# Mutational analysis of a minibinder against a DUF2249 domain-containing protein

The target was a DUF2249 domain-containing protein from Burkholderiales.

Target sequence: MKPLACETTLALCGLEPPEPMERVLAALRTLAHDAYLRMVIDREPVPLFALLSRGGFEYEVRGPASGRYEIDIWRHG

Starting minibinder sequence: GEEELAEEIRWLISMISVLFEEFGGSDERYSRPFRPLFGRFRRARARAERGEGGPEEVLEALEEIFRELVRAIAA

Predicted structure:
């Protein structure tokens, strides 16, 4: 079940790989079990989805809308 | 600490392995730069498993491989 609280929002538009991935993974290390992380990015972060699915995270993708994806990420379970 | 470094090394090895498993053999657009990275990964992983070299050096090698792999997939 997606938590109600957003712990933080990462503004990742305009950043070159691999910086968005590094920022997201660093934030996920300390993500509270009762909160979700929001990321905003201007390209589909394809390698991230594989890592999230295998790493025990759930996620919800919104977009693209005006060139932006919003992705909410939280711990499974 | 030494335990934290070992945990981070294992975590990186796991994530790199996932990326190779998901992208490494099937899609031409992702696979082209992968061959030298896989060789580097296998060597770094073997060093970690054998306890050879400094753990900081192994971690740095894995971080570089991870960054290059992510860059290649995102390209």
């Amino acid at each position: 079940m997606k938590p109600l609280a957003c712990e933080t929002t990462l503004a990742l538009c305009g950043l070159e790989p691999p910086e968005p991935m590094e920022r997201v993974l660093a934030a996920l290390r300390t993500l509270a079990h009762d909160a979700y992380l929001r990321m905003v990015i201007d390209r589909e972060p394809v390698p991230l989805f594989a890592l999230l699915s295998r790493g025990g995270f759930e996620y919800e993708v919104r977009g693209p809308a005006s060139g932006r994806y919003e992705i909410d990420i939280w711990r499974h379970g | 600490g030494e335990e934290e470094l070992a945990e981070e090394i294992r975590w990186l090895i796991s994530m790199i392995s996932v990326l190779f498993e998901e992208f490494g053999g099937s899609d031409e657009r992702y696979s082209r730069p992968f061959r030298p990275l896989f060789g580097r990964f296998r060597r770094a992983r073997a060093r970690a498993e054998r306890g050879e070299g400094g753990p900081e050096e192994v971690l740095e090698a894995l971080e570089e491989i991870f960054r290059e792999l992510v860059r290649a997939i995102a390209a």

All structures and binding outcomes described here were predicted by computation rather than measured.

## 1. Glutamate 22 to aspartate

Mutating binder glutamate 22 to aspartate decreased predicted affinity relative to the starting design. In helix 1, Glu22 had rested against target Ala50 and formed a salt bridge with target Arg54, and Asp22 retained both interactions. The contacts therefore did not explain the decrease, although a side chain one methylene shorter may have reached the arginine with poorer geometry. The starting design was kept.

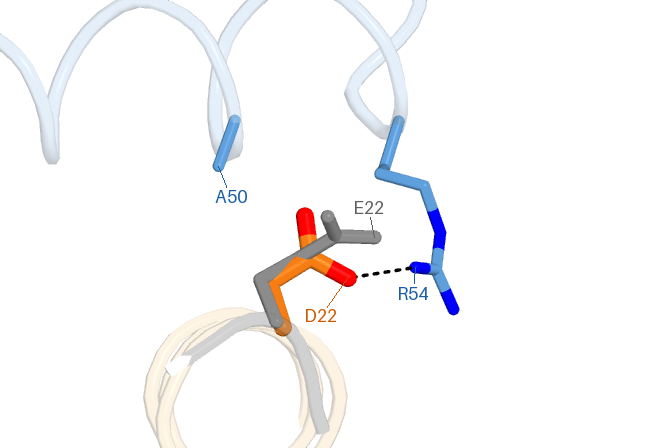
Binder glutamate 22 (old side chain, gray) to aspartate (new side chain, orange), with target Ala50 and Arg54 in blue. In every panel, a dashed line is a polar contact in that particular model; a bond that most other predictions lack is treated as absent in the text.

## 2. Valine 18 to threonine

Changing binder valine 18 to threonine left the prediction essentially unchanged. Both side chains reached from helix 1 to target Ala50, Leu51 and Arg54. Threonine has nearly the same branched shape as valine, with a hydroxyl in place of one methyl group, which suggested that the site tolerated some polarity as long as it remained filled. The mutation was not carried forward.

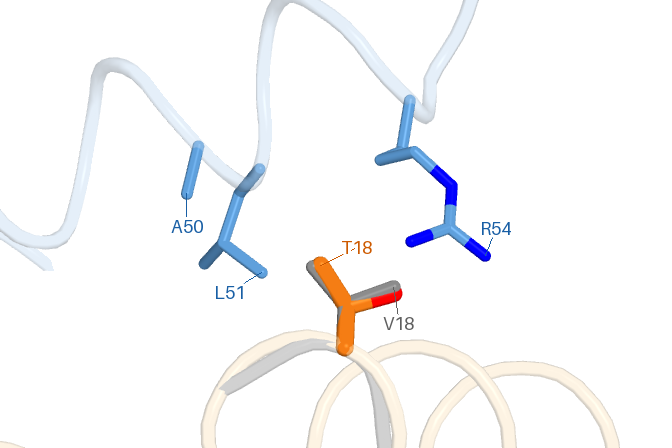
Binder valine 18 to threonine, with target Ala50, Leu51 and Arg54.

## 3. Phenylalanine 23 to leucine

The mutation of binder phenylalanine 23 to leucine was disfavored by the calculation. The aromatic ring in helix 1 had covered target Val46, Pro47 and Ala50, whereas Leu23 made no persistent contact with the target. Elsewhere, binder Glu8 lost its salt bridge to target Arg29, and binder Trp11 lost contact with target Leu25. Leucine, though hydrophobic, probably lacked the reach and breadth to cover this nonpolar patch. Phe23 was retained.

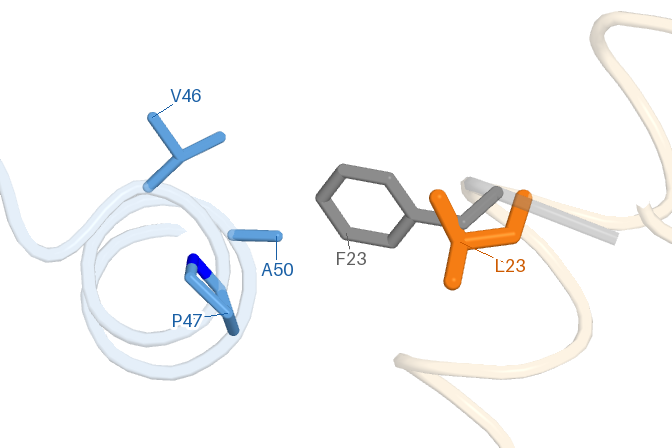
Binder phenylalanine 23 to leucine, with target Val46, Pro47 and Ala50.

## 4. Glutamate 22 to tyrosine

The variant that changed binder glutamate 22 to tyrosine came out far behind in the prediction and was discarded. Glu22 had touched target Ala50 and paired with target Arg54, but the mutant could not be placed reliably, so its contacts were unknown. Loss of the negative charge, which aspartate had preserved, may have accounted for the larger penalty, perhaps together with the bulk of the ring.

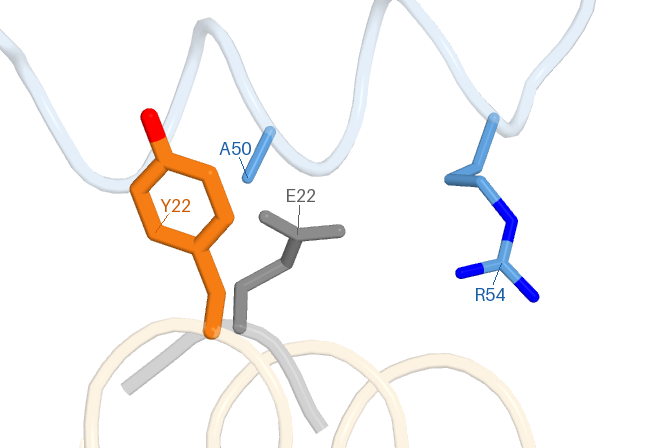
Binder glutamate 22 to tyrosine, with target Ala50 and Arg54.

## 5. Arginine 71 to tryptophan

Mutating binder arginine 71 to tryptophan was expected to hurt binding. Arg71, in helix 3, had lain against target Pro18, while Trp71 met the neighboring Pro17 instead. Aromatic rings often stack well on proline, but here the new contact apparently did not make up for the loss of the old one or of the positive charge. Arginine stayed in place.

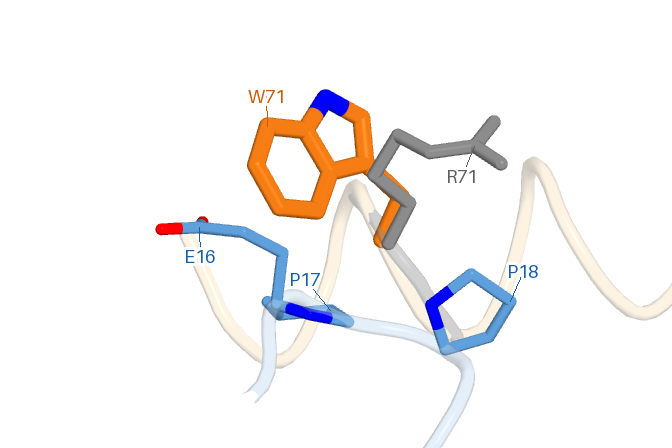
Binder arginine 71 to tryptophan, with target Glu16, Pro17 and Pro18.

## 6. Glutamate 21 to arginine

Predicted affinity decreased on mutation of binder glutamate 21 to arginine. Glu21, in helix 1, had formed a salt bridge with target Arg54, and its replacement put a positive charge close to that same residue. Exchanging attraction for repulsion was the likely cause of the decrease. The starting design remained the best design so far.

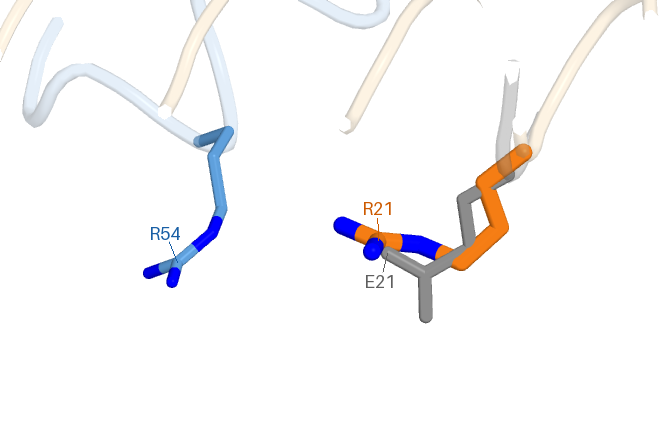
Binder glutamate 21 to arginine, with target Arg54.

## 7. Isoleucine 73 to leucine

The variant that changed binder isoleucine 73 to leucine came out ahead in the prediction. At the end of helix 3, both residues rested on target Pro47, so no new partner explained the gain. Leucine branches farther from the backbone and is generally better suited to helices, which may have steadied the helix end or improved the fit to the proline ring. This variant became the best design so far.

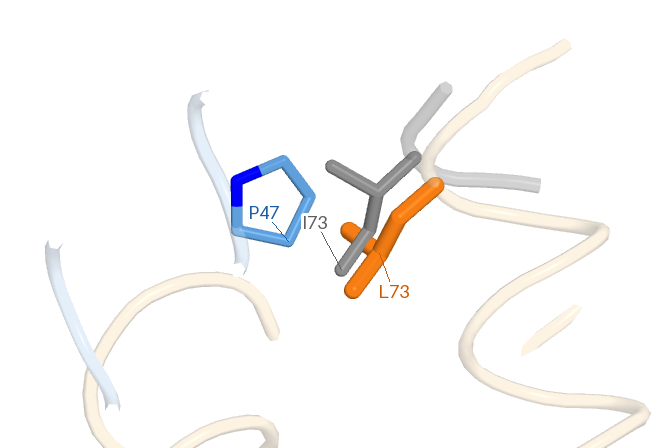
Binder isoleucine 73 to leucine, with target Pro47.

## 8. Tryptophan 11 to phenylalanine

Mutating binder tryptophan 11 to phenylalanine in the Leu73 design increased predicted affinity. Trp11, in helix 1, had leaned on target Arg29, whereas the smaller Phe11 only grazed it. A reduced contact did not by itself explain the improvement; possibly the larger indole ring had been awkward to accommodate. Phe11 was carried forward with Leu73.

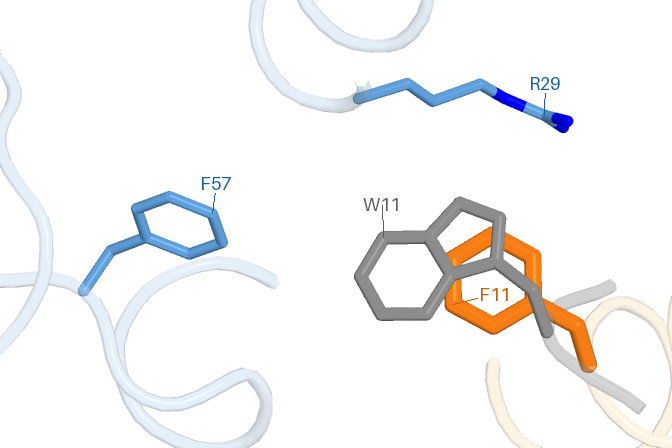
Binder tryptophan 11 to phenylalanine, with target Arg29 and Phe57.

## 9. Arginine 67 to tyrosine

Changing binder arginine 67 to tyrosine was disfavored by the calculation. Both residues extended from helix 3 to target Pro18 and Glu22, so the packing partners offered no explanation. Arginine could, however, complement the charge of target Glu22, with which it had formed a salt bridge in the starting model, and a neutral tyrosine may have forfeited that attraction. Arg67 was kept.

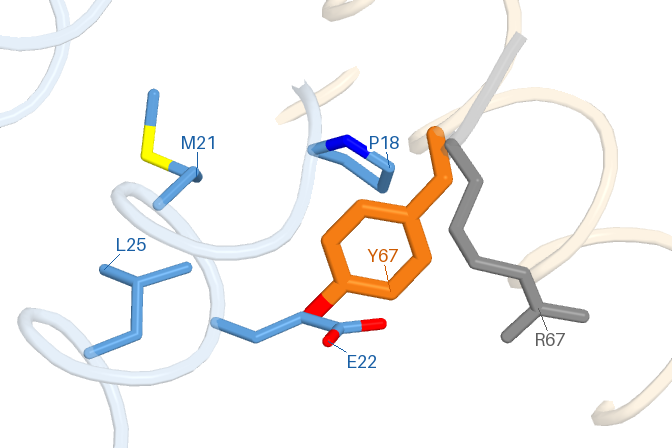
Binder arginine 67 to tyrosine, with target Pro18, Met21, Glu22 and Leu25.

## 10. Glutamate 22 to methionine

With the mutation of binder glutamate 22 to methionine, predicted affinity decreased sharply. In the model of the best design so far, this glutamate lay against target Ala50, although its earlier salt bridge to target Arg54 was not evident. The methionine variant gave no trustworthy binding arrangement and was dropped. Since a flexible neutral residue failed as the aromatic one had, while aspartate cost less, negative charge seemed to be the main requirement here.

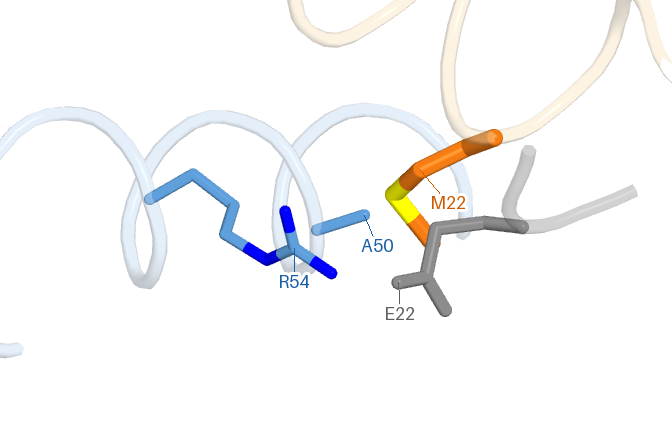
Binder glutamate 22 to methionine, with target Ala50 and Arg54.

## 11. Methionine 15 to phenylalanine

Mutating binder methionine 15 to phenylalanine was expected to hurt binding severely. Met15, in helix 1, had contacted target Leu25 and Leu51, and Phe15 kept both while adding Leu28. Binder Phe11 also gained target Leu25 and Leu28, but binder Glu8 traded its salt bridge with target Arg29 for simple packing. Farther along the helix, binder Val18 lost target Ala50, and binder Leu19 lost target Pro47. The rigid ring may have shifted helix 1 at a cost that outweighed the added contacts. Met15 was retained.

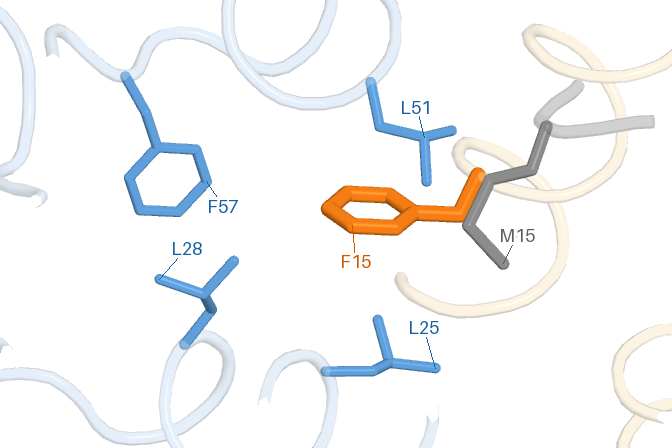
Binder methionine 15 to phenylalanine, with target Leu25, Leu28, Leu51 and Phe57.

## 12. Valine 18 to alanine

The change of binder valine 18 to alanine came out far behind in the prediction. Val18 had nestled among target Ala50, Leu51 and Arg54, whereas Ala18 made only marginal contact with the latter two. Removing two methyl groups probably left the site underfilled. Together with the neutral result for threonine, this suggested that size and shape mattered more than strict hydrophobicity. Valine was kept.

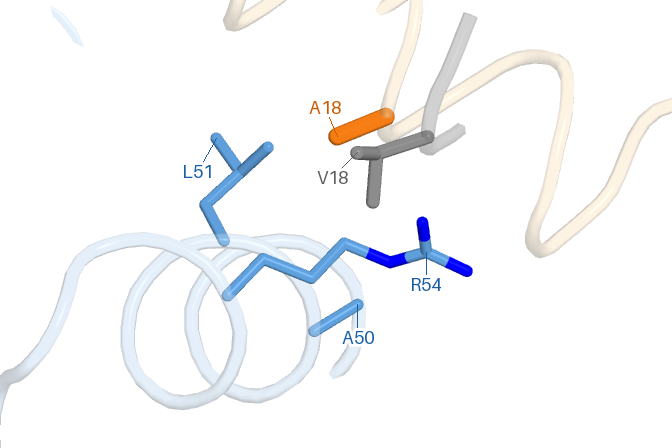
Binder valine 18 to alanine, with target Ala50, Leu51 and Arg54.

## 13. Alanine 74 to glycine

The mutation of binder alanine 74 to glycine was favored by the calculation. Ala74, in the loop after helix 3, had touched target Pro17. Gly74 instead made a backbone hydrogen bond to target Arg43, an interaction also seen in the starting model. Binder Ala75 gained a contact with target Pro47, while binder Arg71 eased away from target Pro18. The backbone freedom of glycine may have let the tail settle more comfortably on the target. Gly74 joined Phe11 and Leu73 in the best design so far.

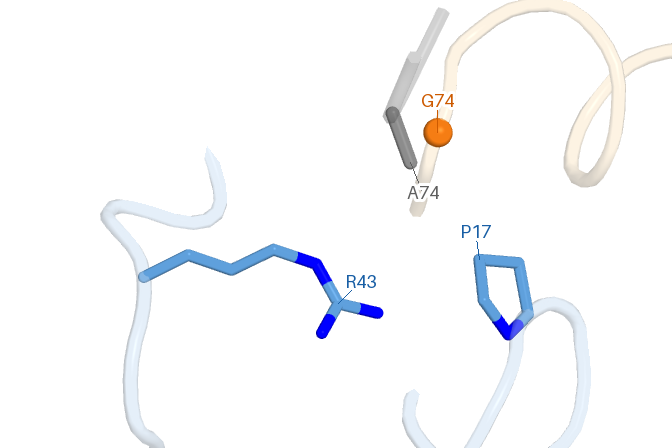
Binder alanine 74 to glycine, with target Pro17 and Arg43.

## 14. Valine 70 to alanine

Changing binder valine 70 to alanine greatly decreased predicted affinity. Like valine, Ala70 reached from helix 3 to target Pro18 and Met21. Binder Arg71 regained target Pro18 and binder Ala75 met target Met21, but the salt bridge from binder Glu8 to target Arg29 disappeared. These shifts did not clearly account for so large a penalty, though alanine presumably buried less nonpolar surface against the same partners. The mutation was not adopted.

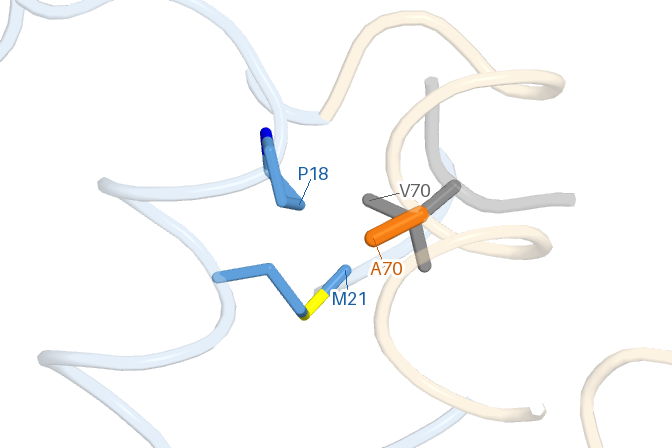
Binder valine 70 to alanine, with target Pro18 and Met21.

## 15. Arginine 71 to glutamate

The mutation of binder arginine 71 to glutamate was strongly disfavored by the calculation. Both residues merely brushed target Pro17 and Pro18, and binder Arg67 switched from packing against target Glu22 to forming a salt bridge with it. Direct contacts thus left the result unexplained. Longer-range repulsion from acidic target residues such as Glu16 and Glu22 was plausible, and would fit the milder penalty for neutral tryptophan. Arg71 was retained.

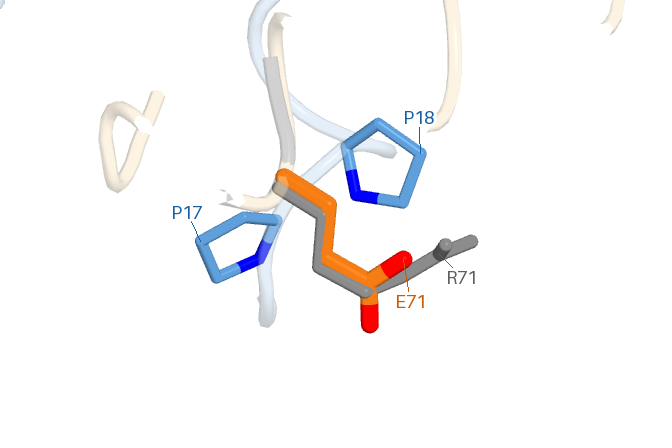
Binder arginine 71 to glutamate, with target Pro17 and Pro18.

## 16. Methionine 15 to valine

The variant that changed binder methionine 15 to valine came out about level in the prediction. Met15 had spanned target Leu25 and Leu51, whereas Val15 reached only Leu51. Binder Phe11 picked up target Leu25, and binder Arg67 formed a salt bridge with target Glu22, while binder Val18 and Phe66 lost target Ala50 and Leu51, respectively. Gains and losses may have canceled, with a smaller residue proving easier to accommodate than phenylalanine. Met15 was kept.

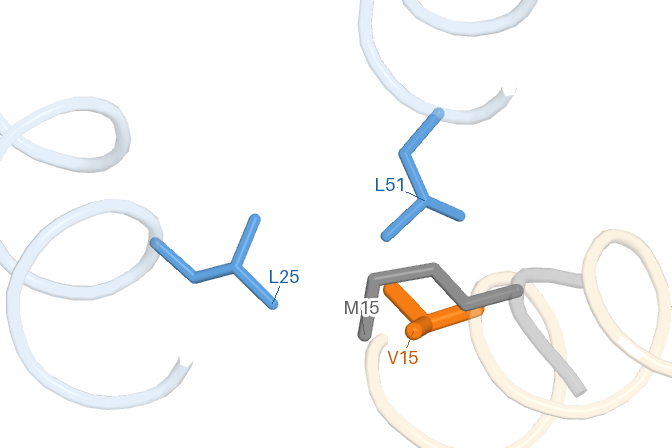
Binder methionine 15 to valine, with target Leu25 and Leu51.

## Final design and predicted preferences of the target

The best design overall combined tryptophan 11 to phenylalanine, isoleucine 73 to leucine and alanine 74 to glycine. It came out far ahead of the starting design in the prediction, and its interface was modeled with confidence.

Final sequence: GEEELAEEIRFLISMISVLFEEFGGSDERYSRPFRPLFGRFRRARARAERGEGGPEEVLEALEEIFRELVRALGA

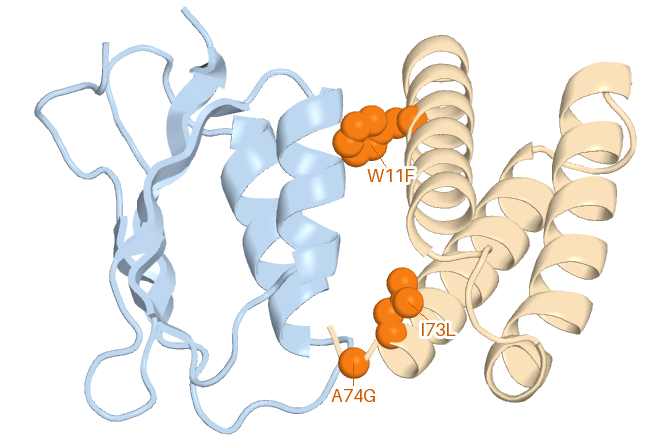
The final complex, with the target in pale blue, the binder in pale orange and the side chains that differ from the start as orange spheres.

The predictions favored a binder that covered the target's nonpolar surface with closely fitted side chains. In helix 1, this meant a valine-sized residue at position 18 against target Ala50, Leu51 and Arg54, an aromatic ring at 23 over target Val46, Pro47 and Ala50, and methionine or valine at 15 against target Leu51. Phenylalanine was preferred to tryptophan at 11. In helix 3, the calculations favored valine at 70 on target Pro18 and Met21 and leucine at 73 on target Pro47, followed by a flexible glycine whose backbone bonded to target Arg43. Binder Leu19 and Phe66 also lined the nonpolar interface but were not varied.

Around this surface, the predictions favored complementary charges: glutamates at binder positions 21 and 22 facing target Arg54, and arginines at 67 and 71 near the stretch from target Pro17 to Glu22. Binder Glu8, also untested, paired with target Arg29. The changes to avoid most, according to the calculations, were removing the charge at binder position 22, reversing it at 71, shrinking Val18 or Val70 to alanine, and placing a bulky ring at 15.